# Nanobody substitutions against a Streptomyces STAS domain-containing protein

The target is a STAS domain-containing protein from Streptomyces.

Target sequence: MWLPSQLFEGVIPFTISTQYLDDTVLLMACGEIDRACEPVCDDVLASLPATLSSVVLDMQKVPFMDVTGLHFLCALHRHTTRHRIQLHTRGWRAQPRYVLDSALHLDLQGADLNIAVRAALDLL

Starting nanobody, numbered sequentially along the chain: QVQLVESGGGLVQAGGSLRLSCAASGRTFIIQIMGWFRQAPGKEREFVAAIAVSSGRTYYADSVKGRFTISRDNAKNTVYLQMNSLKPEDTAVYYCAAPPSLTTAPYLPESYDYWGQGTQVTVSS

Co-folded model of the target and the binder:
Amino acid sequence: MWLPSQLFEGVIPFTISTQYLDDTVLLMACGEIDRACEPVCDDVLASLPATLSSVVLDMQKVPFMDVTGLHFLCALHRHTTRHRIQLHTRGWRAQPRYVLDSALHLDLQGADLNIAVRAALDLL
Amino acid sequence: QVQLVESGGGLVQAGGSLRLSCAASGRTFIIQIMGWFRQAPGKEREFVAAIAVSSGRTYYADSVKGRFTISRDNAKNTVYLQMNSLKPEDTAVYYCAAPPSLTTAPYLPESYDYWGQGTQVTVSS
Repeated sequence: MWLPSQLFEGVIPFTISTQYLDDTVLLMACGEIDRACEPVCDDVLASLPATLSSVVLDMQKVPFMDVTGLHFLCALHRHTTRHRIQLHTRGWRAQPRYVLDSALHLDLQGADLNIAVRAALDLL
Repeated sequence: QVQLVESGGGLVQAGGSLRLSCAASGRTFIIQIMGWFRQAPGKEREFVAAIAVSSGRTYYADSVKGRFTISRDNAKNTVYLQMNSLKPEDTAVYYCAAPPSLTTAPYLPESYDYWGQGTQVTVSS
């Protein structure tokens, strides 16, 4: 029987894998997103070719995020918009979805953030 | 499929220098980080250094900071480990490694799926 907290001593690392399919990149995020993830998130953005047609961010293995996750989504949206790349997101779990919902209710930053959050919630 | 080939190992006197190379070839994904590990006889494999390829961000074990430098040549898909001020304690087989993904834990061997065959470094007293 698996018992998460009592059987594990180490920190589970956060990872983002990158996989190309034609001119689409699939970003598979795994693990919890917090401030320690900022370098990884920055490195992902630096790795994205401007010539992509689309990026898919898959969050299905992310059980938790703090505001760092929201900042990453905003930065990813800004990058893809600047280069006319389509951004899609999927697999939002309960806690990260709550963070997105809260950002909308707090009337956070301008149209770019609202569009990215709405796409993430599949409202468009 | 990723293949990693190390080179540049050998025998050197204490205080000397060596430069290791790791060439990556053949893959179905983009390599985004590469790491160096080492294993001395009878000891566990230990982290040495890593580099995030696109950003150039580097990571070092405390035991090698100031003596070793990791770098990348993007044109050659090759990562280098410049080892200066070598000590007998640096004697080990050095392995190049690559994960399929970027990670907050580049110092953990478990983050890496692909490993080279290793190159021997021997530092004499």

All structures and binding effects described here are model predictions, and experiments might show something different.

## Ile30→Asn + Thr103→Ile + Thr104→Ile

The mutant Ile30→Asn + Thr103→Ile + Thr104→Ile is predicted to bind more weakly than the starting nanobody. It makes one CDR1 side chain polar and replaces two CDR3 hydroxyls with hydrocarbon. Neither design has a reliable placement on the target, so contacts cannot explain the difference. The starting sequence is retained.

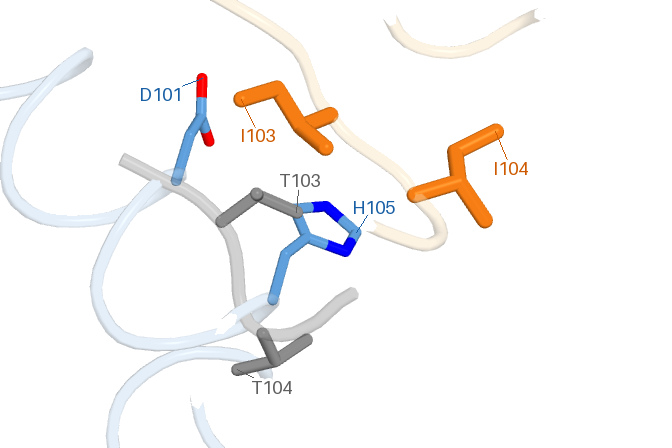
Thr103→Ile and Thr104→Ile with target Asp101 and His105, the old binder overlaid on the new pose, with old side chains gray, new ones orange and target residues blue. Throughout, dashed lines are the polar contacts of just the one model drawn; the discussion ignores those that don't recur across predictions.

## Leu102→Arg

For Leu102→Arg, in the binder's CDR3, the predicted effect is negative. A long, positively charged side chain replaces a hydrophobic one, but the binding mode is uncertain both before and after, leaving no structural explanation. The starting nanobody is still the best design so far.

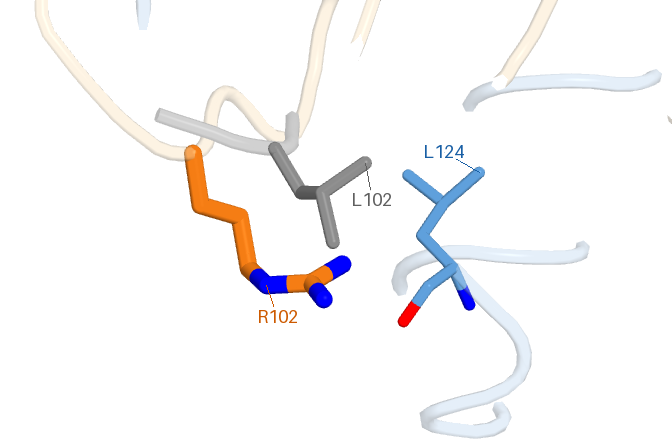
Leu102→Arg with target Leu124, the old binder overlaid on the new pose.

## Ile30→Trp + Ser54→Gly + Thr103→Ser

Ile30→Trp + Ser54→Gly + Thr103→Ser gives a poorer predicted binder than the start. The mutant adds a large aromatic ring to CDR1 and trims a side chain in each of CDR2 and CDR3. Its position on the target is again unresolved, and the three effects cannot be separated. None of the substitutions is kept.

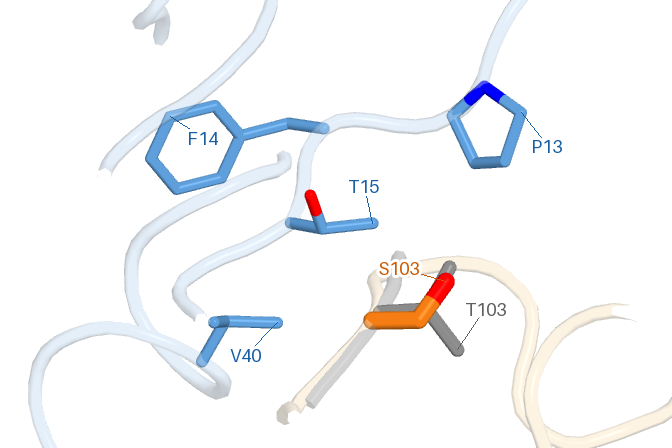
Thr103→Ser with target Pro13, Phe14, Thr15 and Val40.

## Leu102→Tyr

With Leu102→Tyr, the nanobody is predicted to bind more tightly than the start. No dependable contacts can be assigned to the original leucine, but the mutant adopts a well-defined pose. The backbone of binder Tyr102 hydrogen-bonds to that of Ile16, in a target strand. Its side chain lies against Thr18 of that strand and Asp43 and Val44 of a target helix, and forms a hydrogen bond to Ser47 in the same helix.

Tyrosine plausibly suits this spot because its ring covers nonpolar surface between strand and helix while its hydroxyl reaches a polar partner. This mutant becomes the best design so far.

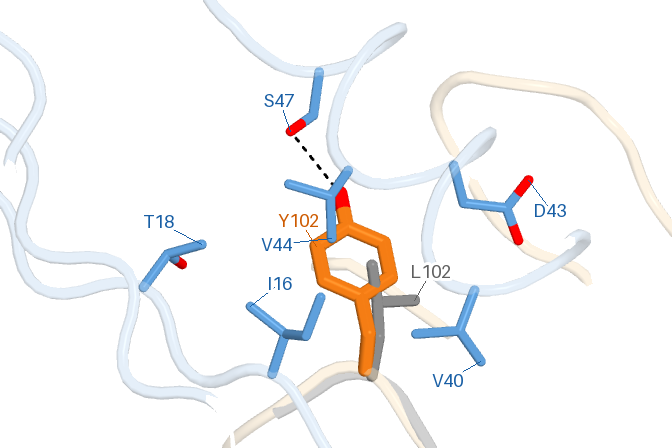
Leu102→Tyr with target Ile16, Thr18, Val40, Asp43, Val44 and Ser47.

## Ser101→Thr

Adding Ser101→Thr to the Tyr102 design has a negative predicted effect. Binder Ser101, in CDR3, rests against Ser17 of the target strand. With threonine, which adds a methyl branch close to the backbone, the complex no longer has a trustworthy pose. The contacts do not reveal why, and serine is retained.

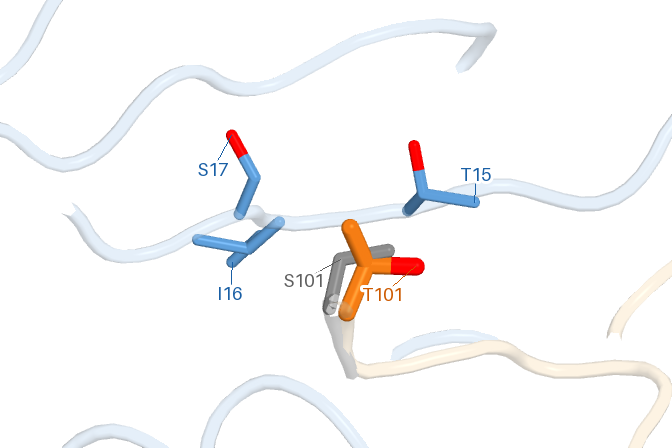
Ser101→Thr with target Thr15, Ile16 and Ser17.

## Ser55→Thr

The CDR2 mutant Ser55→Thr is a better predicted binder than the best design so far. Binder Ser55 hydrogen-bonds to Asp43 on the target helix. Threonine preserves that bond and also presses against the aspartate, while neighbouring binder Ser54 gains a hydrogen bond to the Asp43 backbone.

The added methyl group probably improves the fit without giving up the hydroxyl that the carboxylate accepts. Thr55 is carried forward with Tyr102.

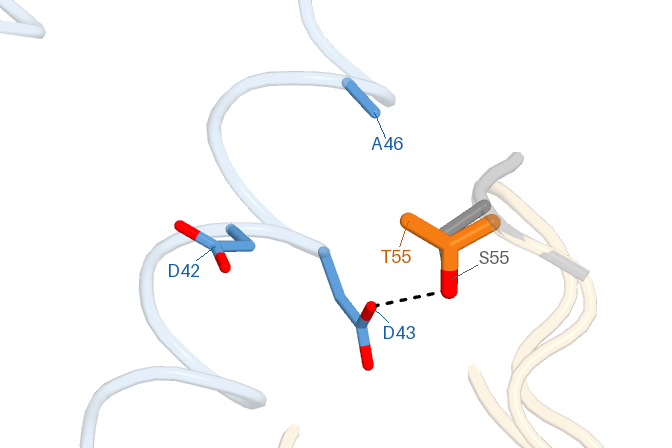
Ser55→Thr with target Asp42, Asp43 and Ala46.

## Ala52→Val

Ala52→Val, also in CDR2, is predicted to bind much more tightly than the Thr55 design. Binder Ala52 only grazes target Asp43, whereas valine makes firm contact with it.

Although aspartate is charged, its backbone and methylene group offer surface for a nonpolar neighbour. The likely benefit is that valine fills space that alanine leaves open, beside the hydrogen bonds from binder Ser54 and Thr55. The best design so far now carries Val52, Thr55 and Tyr102.

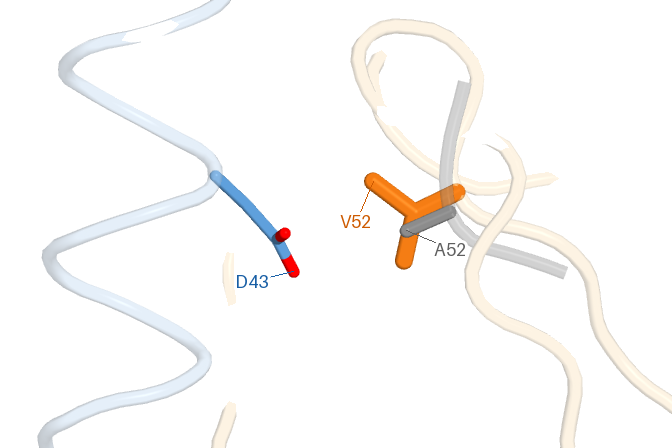
Ala52→Val with target Asp43.

## Ser101→Thr in the Val52 design

In this background, the predicted effect of Ser101→Thr is strongly negative. Binder Ser101 now touches both Thr15 and Ser17 on the target strand, while threonine keeps only the Ser17 contact.

The branched side chain may sit awkwardly in this version of CDR3, next to the backbone pairing made by binder Tyr102. The lost contact alone hardly explains so large an effect. The design keeps Ser101.

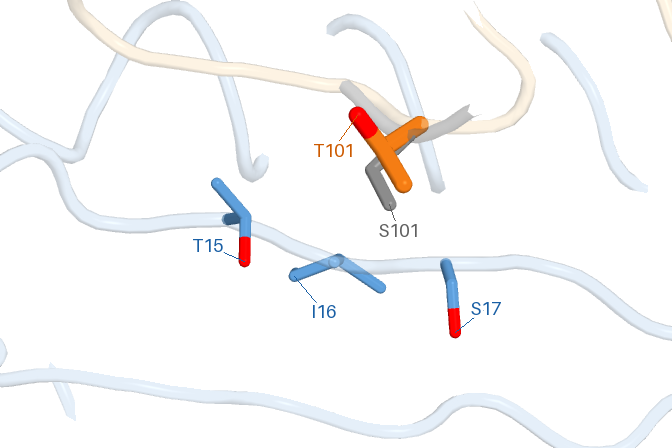
Ser101→Thr with target Thr15, Ile16 and Ser17.

## Ser54→Gly

Ser54→Gly yields a poorer predicted binder than the best design so far. Binder Ser54 hydrogen-bonds to the backbone of target Asp43 and lies against Ala46 and Ser47 farther along the helix. Glycine makes no persistent contact with the target.

A small hydroxyl-bearing side chain appears useful here because it fits close to the helix and can reach its backbone. Glycine removes that group and may also loosen CDR2, so serine stays.

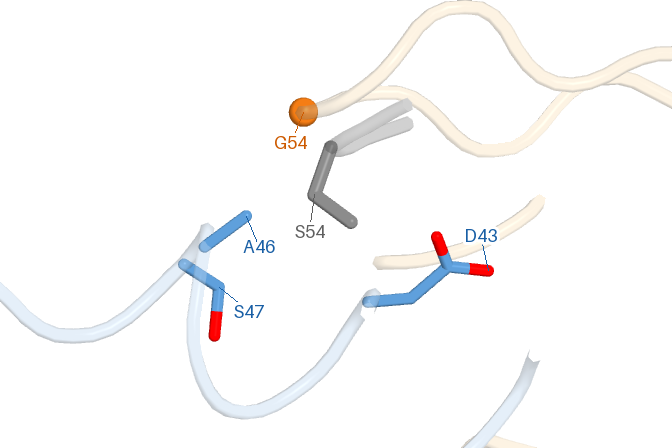
Ser54→Gly with target Asp43, Ala46 and Ser47.

## Tyr102→Leu

The reversion Tyr102→Leu is predicted to bind far more weakly than the best design so far. Leucine preserves the backbone hydrogen bond with target Ile16 and still touches Asp43 and Val44 on the helix. It loses the contact with target Thr18 and the hydrogen bond to target Ser47.

Backbone pairing and hydrophobic contact therefore seem insufficient in this background, where no other binder residue takes over the bond to Ser47. Tyr102 is retained.

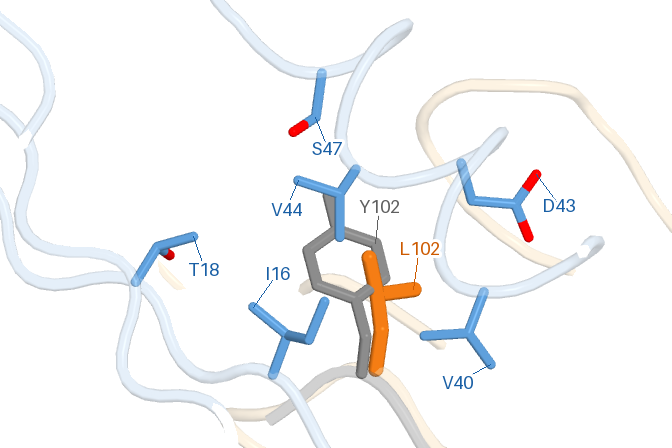
Tyr102→Leu with target Ile16, Thr18, Val40, Asp43, Val44 and Ser47.

## Gln32→Asn + Thr55→Ser + Tyr102→Val

For Gln32→Asn + Thr55→Ser + Tyr102→Val, the predicted effect is large and negative. All three side chains shrink, and the nanobody shifts on the target. In CDR1, Asn32 keeps the hydrogen bond to target Thr18. Binder Ser55 still bonds to target Asp43 but loses threonine's close fit. Binder Val102 retains the backbone pairing with target Ile16 and touches Val40 and Val44, giving up tyrosine's contacts with Thr18, Asp43 and Ser47.

Elsewhere, the backbone of binder Pro100 gains hydrogen bonds to target Thr18, binder Thr103 meets target Thr15, and binder Thr104 loses its packing against target Phe14. Reduced contact with the helix is a plausible cause of the decline, but no single substitution can be held responsible. All three are discarded.

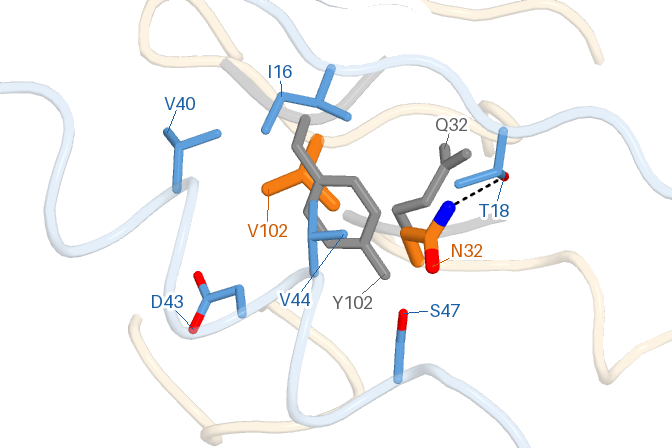
Tyr102→Val and Gln32→Asn with target Ile16, Thr18, Val40, Asp43, Val44 and Ser47.

## Pro99→Ala + Ser101→Thr + Tyr107→Phe

The CDR3 mutant Pro99→Ala + Ser101→Thr + Tyr107→Phe is predicted to bind more tightly than the best design so far. Neither proline nor alanine at binder position 99 makes lasting contact with the target. Binder Thr101 touches target Thr15 and Ser17, as serine does. Binder Phe107 meets Phe8 in a target loop, an aromatic contact that tyrosine does not sustain. The backbone of binder Pro100 gains hydrogen bonds to the backbone and side chain of target Thr18, while binder Thr104 loses packing against target Phe14 and Val40.

Removing the proline at position 99 may let CDR3 settle along the strand and accommodate threonine, whose predicted effect alone is negative. That remains an inference, since the gain belongs to the combination. All three substitutions enter the best design so far.

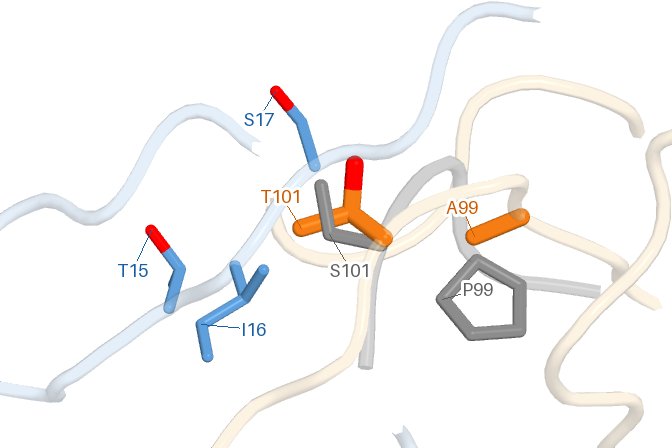
Ser101→Thr and Pro99→Ala with target Thr15, Ile16 and Ser17.

## Val52→Ile

Val52→Ile leaves predicted binding about the same. Binder Ile52 lies against target Asp43 just as valine does, and its extra carbon finds no new partner. Together with the alanine result, this suggests that valine is already large enough to fill the useful space. Val52 stays.

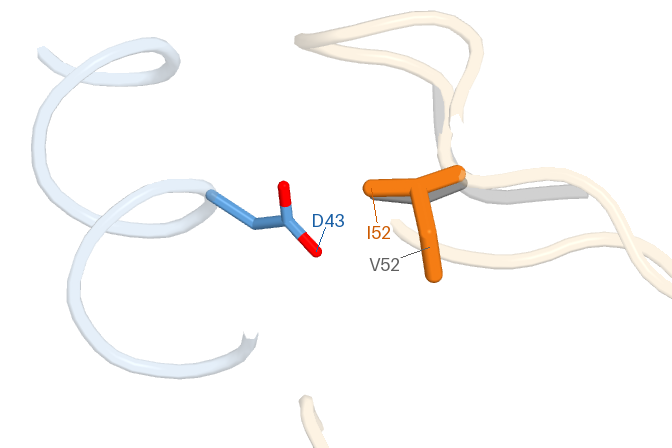
Val52→Ile with target Asp43.

## Tyr102→Ile

The predicted effect of Tyr102→Ile is roughly neutral. Isoleucine keeps the backbone bond with target Ile16 and the contacts with Asp43 and Val44, and adds one with Val40. It loses tyrosine's contact with target Thr18 and its hydrogen bond to Ser47, but binder Gln32 now bonds to that serine.

This replacement bond may explain why isoleucine is tolerated where leucine is costly, although the two mutants also differ at binder positions 99, 101 and 107. The best design so far keeps tyrosine.

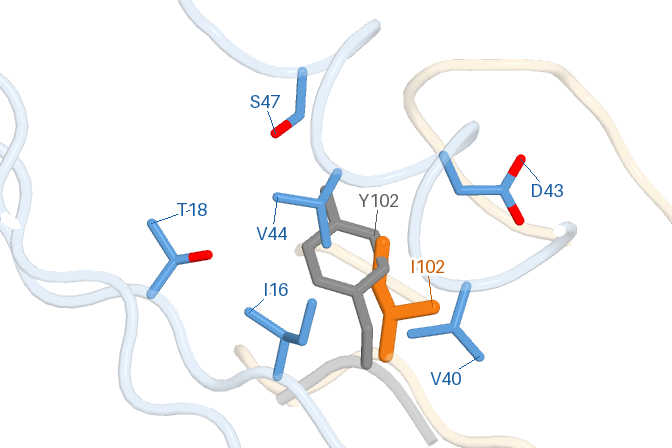
Tyr102→Ile with target Ile16, Thr18, Val40, Asp43, Val44 and Ser47.

## Tyr59→Glu

The CDR2 mutant Tyr59→Glu is predicted to bind about as tightly as the best design so far. Binder Tyr59 only brushes target Pro39 and Asp43, and glutamate has no stable contact. The position seems peripheral enough that losing the ring and adding a negative charge matter little. The substitution is not adopted.

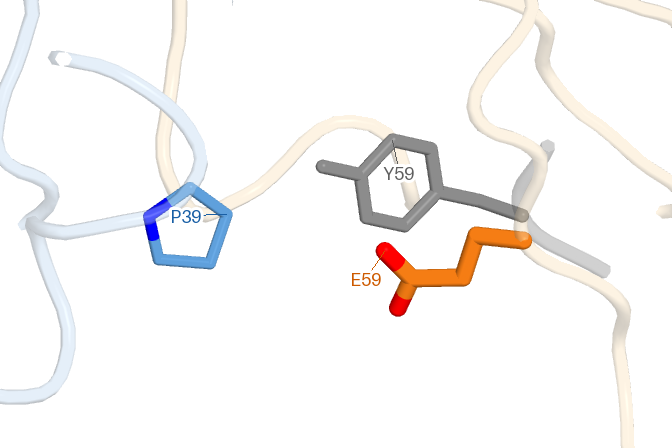
Tyr59→Glu with target Pro39.

## Tyr102→Asn

With Tyr102→Asn, predicted binding is essentially unchanged. The smaller, polar residue keeps the backbone bond with target Ile16 and touches Val44, but loses tyrosine's contacts with Thr18, Asp43 and Ser47. Binder Gln32 again picks up a hydrogen bond to target Ser47, while binder Pro100 loses its bond to the side chain of target Thr18.

In this background, position 102 evidently needs neither an aromatic nor a hydrophobic side chain. The preserved backbone pairing and the bond from Gln32 may compensate. With no predicted gain, Tyr102 remains.

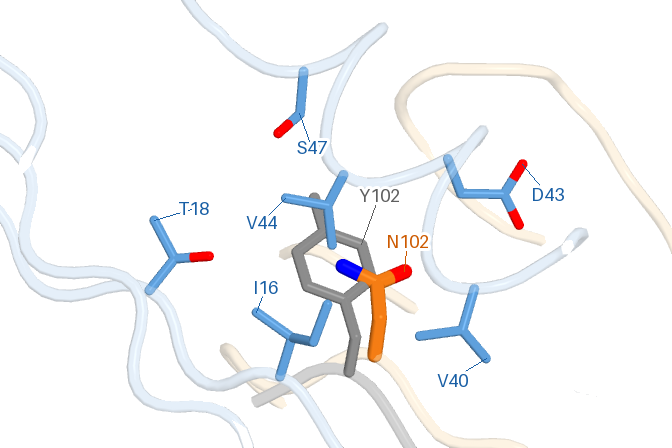
Tyr102→Asn with target Ile16, Thr18, Val40, Asp43, Val44 and Ser47.

## Thr104→Met

Thr104→Met, in CDR3, produces a poorer predicted binder than the best design so far. Binder Thr104 hydrogen-bonds to the backbone of target Phe14 through both its own backbone and its hydroxyl, and touches Cys37 on the target helix. Methionine keeps the backbone pairing and the Cys37 contact and adds packing against target Phe14 and Ala36, but it has no hydroxyl.

The extra nonpolar contact apparently does not repay the lost hydrogen bond. Threonine is retained.

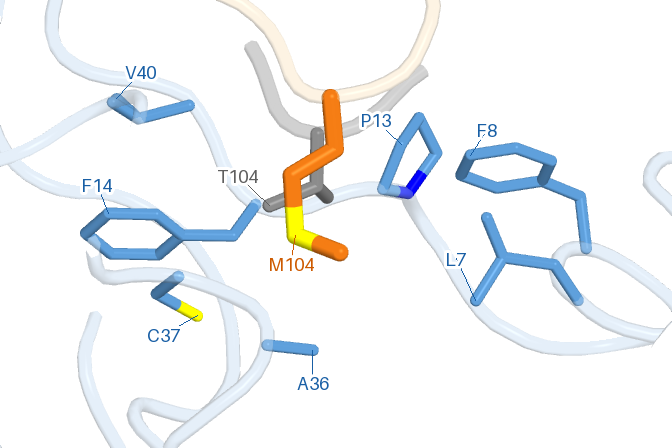
Thr104→Met with target Leu7, Phe8, Pro13, Phe14, Ala36, Cys37 and Val40.

## The final design

The best design overall carries Ala52→Val + Ser55→Thr + Pro99→Ala + Ser101→Thr + Leu102→Tyr + Tyr107→Phe. It is predicted to bind much more tightly than the starting nanobody, and its interface is modelled with confidence.

Final sequence: QVQLVESGGGLVQAGGSLRLSCAASGRTFIIQIMGWFRQAPGKEREFVAAIVVSTGRTYYADSVKGRFTISRDNAKNTVYLQMNSLKPEDTAVYYCAAAPTYTTAPFLPESYDYWGQGTQVTVSS

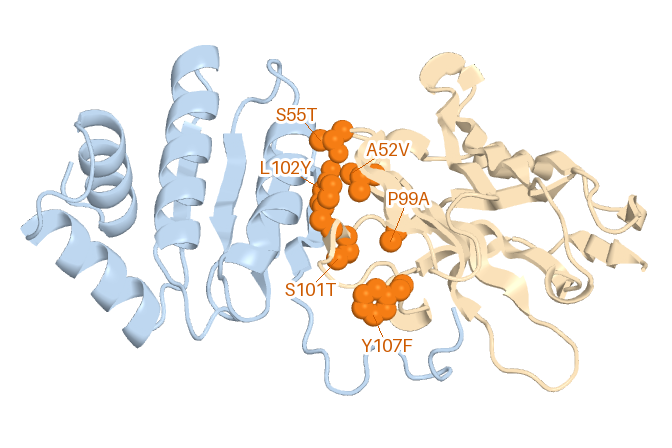
The whole final complex, with the target pale blue, the binder pale orange and side chains that differ from the start shown as orange spheres.

## What the predictions favor for this target

The predictions favor a CDR3 that runs along the target strand and its preceding loop, pairing the backbones of binder Pro100, Tyr102 and Thr104 with target Thr18, Ile16 and Phe14, respectively. Binder position 104 favors a short side chain whose hydroxyl also reaches the target backbone. At binder position 102, tyrosine bridges strand and helix and bonds to target Ser47. Isoleucine and asparagine match it in the final background, where binder Gln32, otherwise a partner of target Thr18, supplies the Ser47 bond. Binder Ala105 and Phe107 add nonpolar contacts with target Pro13 and Phe8, though neither contribution is isolated.

On the target helix, the predictions favor a close-fitting CDR2 around Asp43. This means a branched hydrophobic residue, valine or isoleucine, at binder position 52, a serine hydroxyl at 54, and threonine's hydroxyl and methyl at 55. Binder Arg57 adds a salt bridge to Asp43 and touches target Pro39, but is not varied. Binder position 59 appears to matter little.

The predictions disfavor shrinking binder position 52 to alanine, removing the hydroxyl at 54 or 104, and replacing Tyr102 in a way that leaves target Ser47 without a binder partner. They also disfavor Ser101→Thr on its own, which appears in a better predicted binder only alongside Ala99 and Phe107.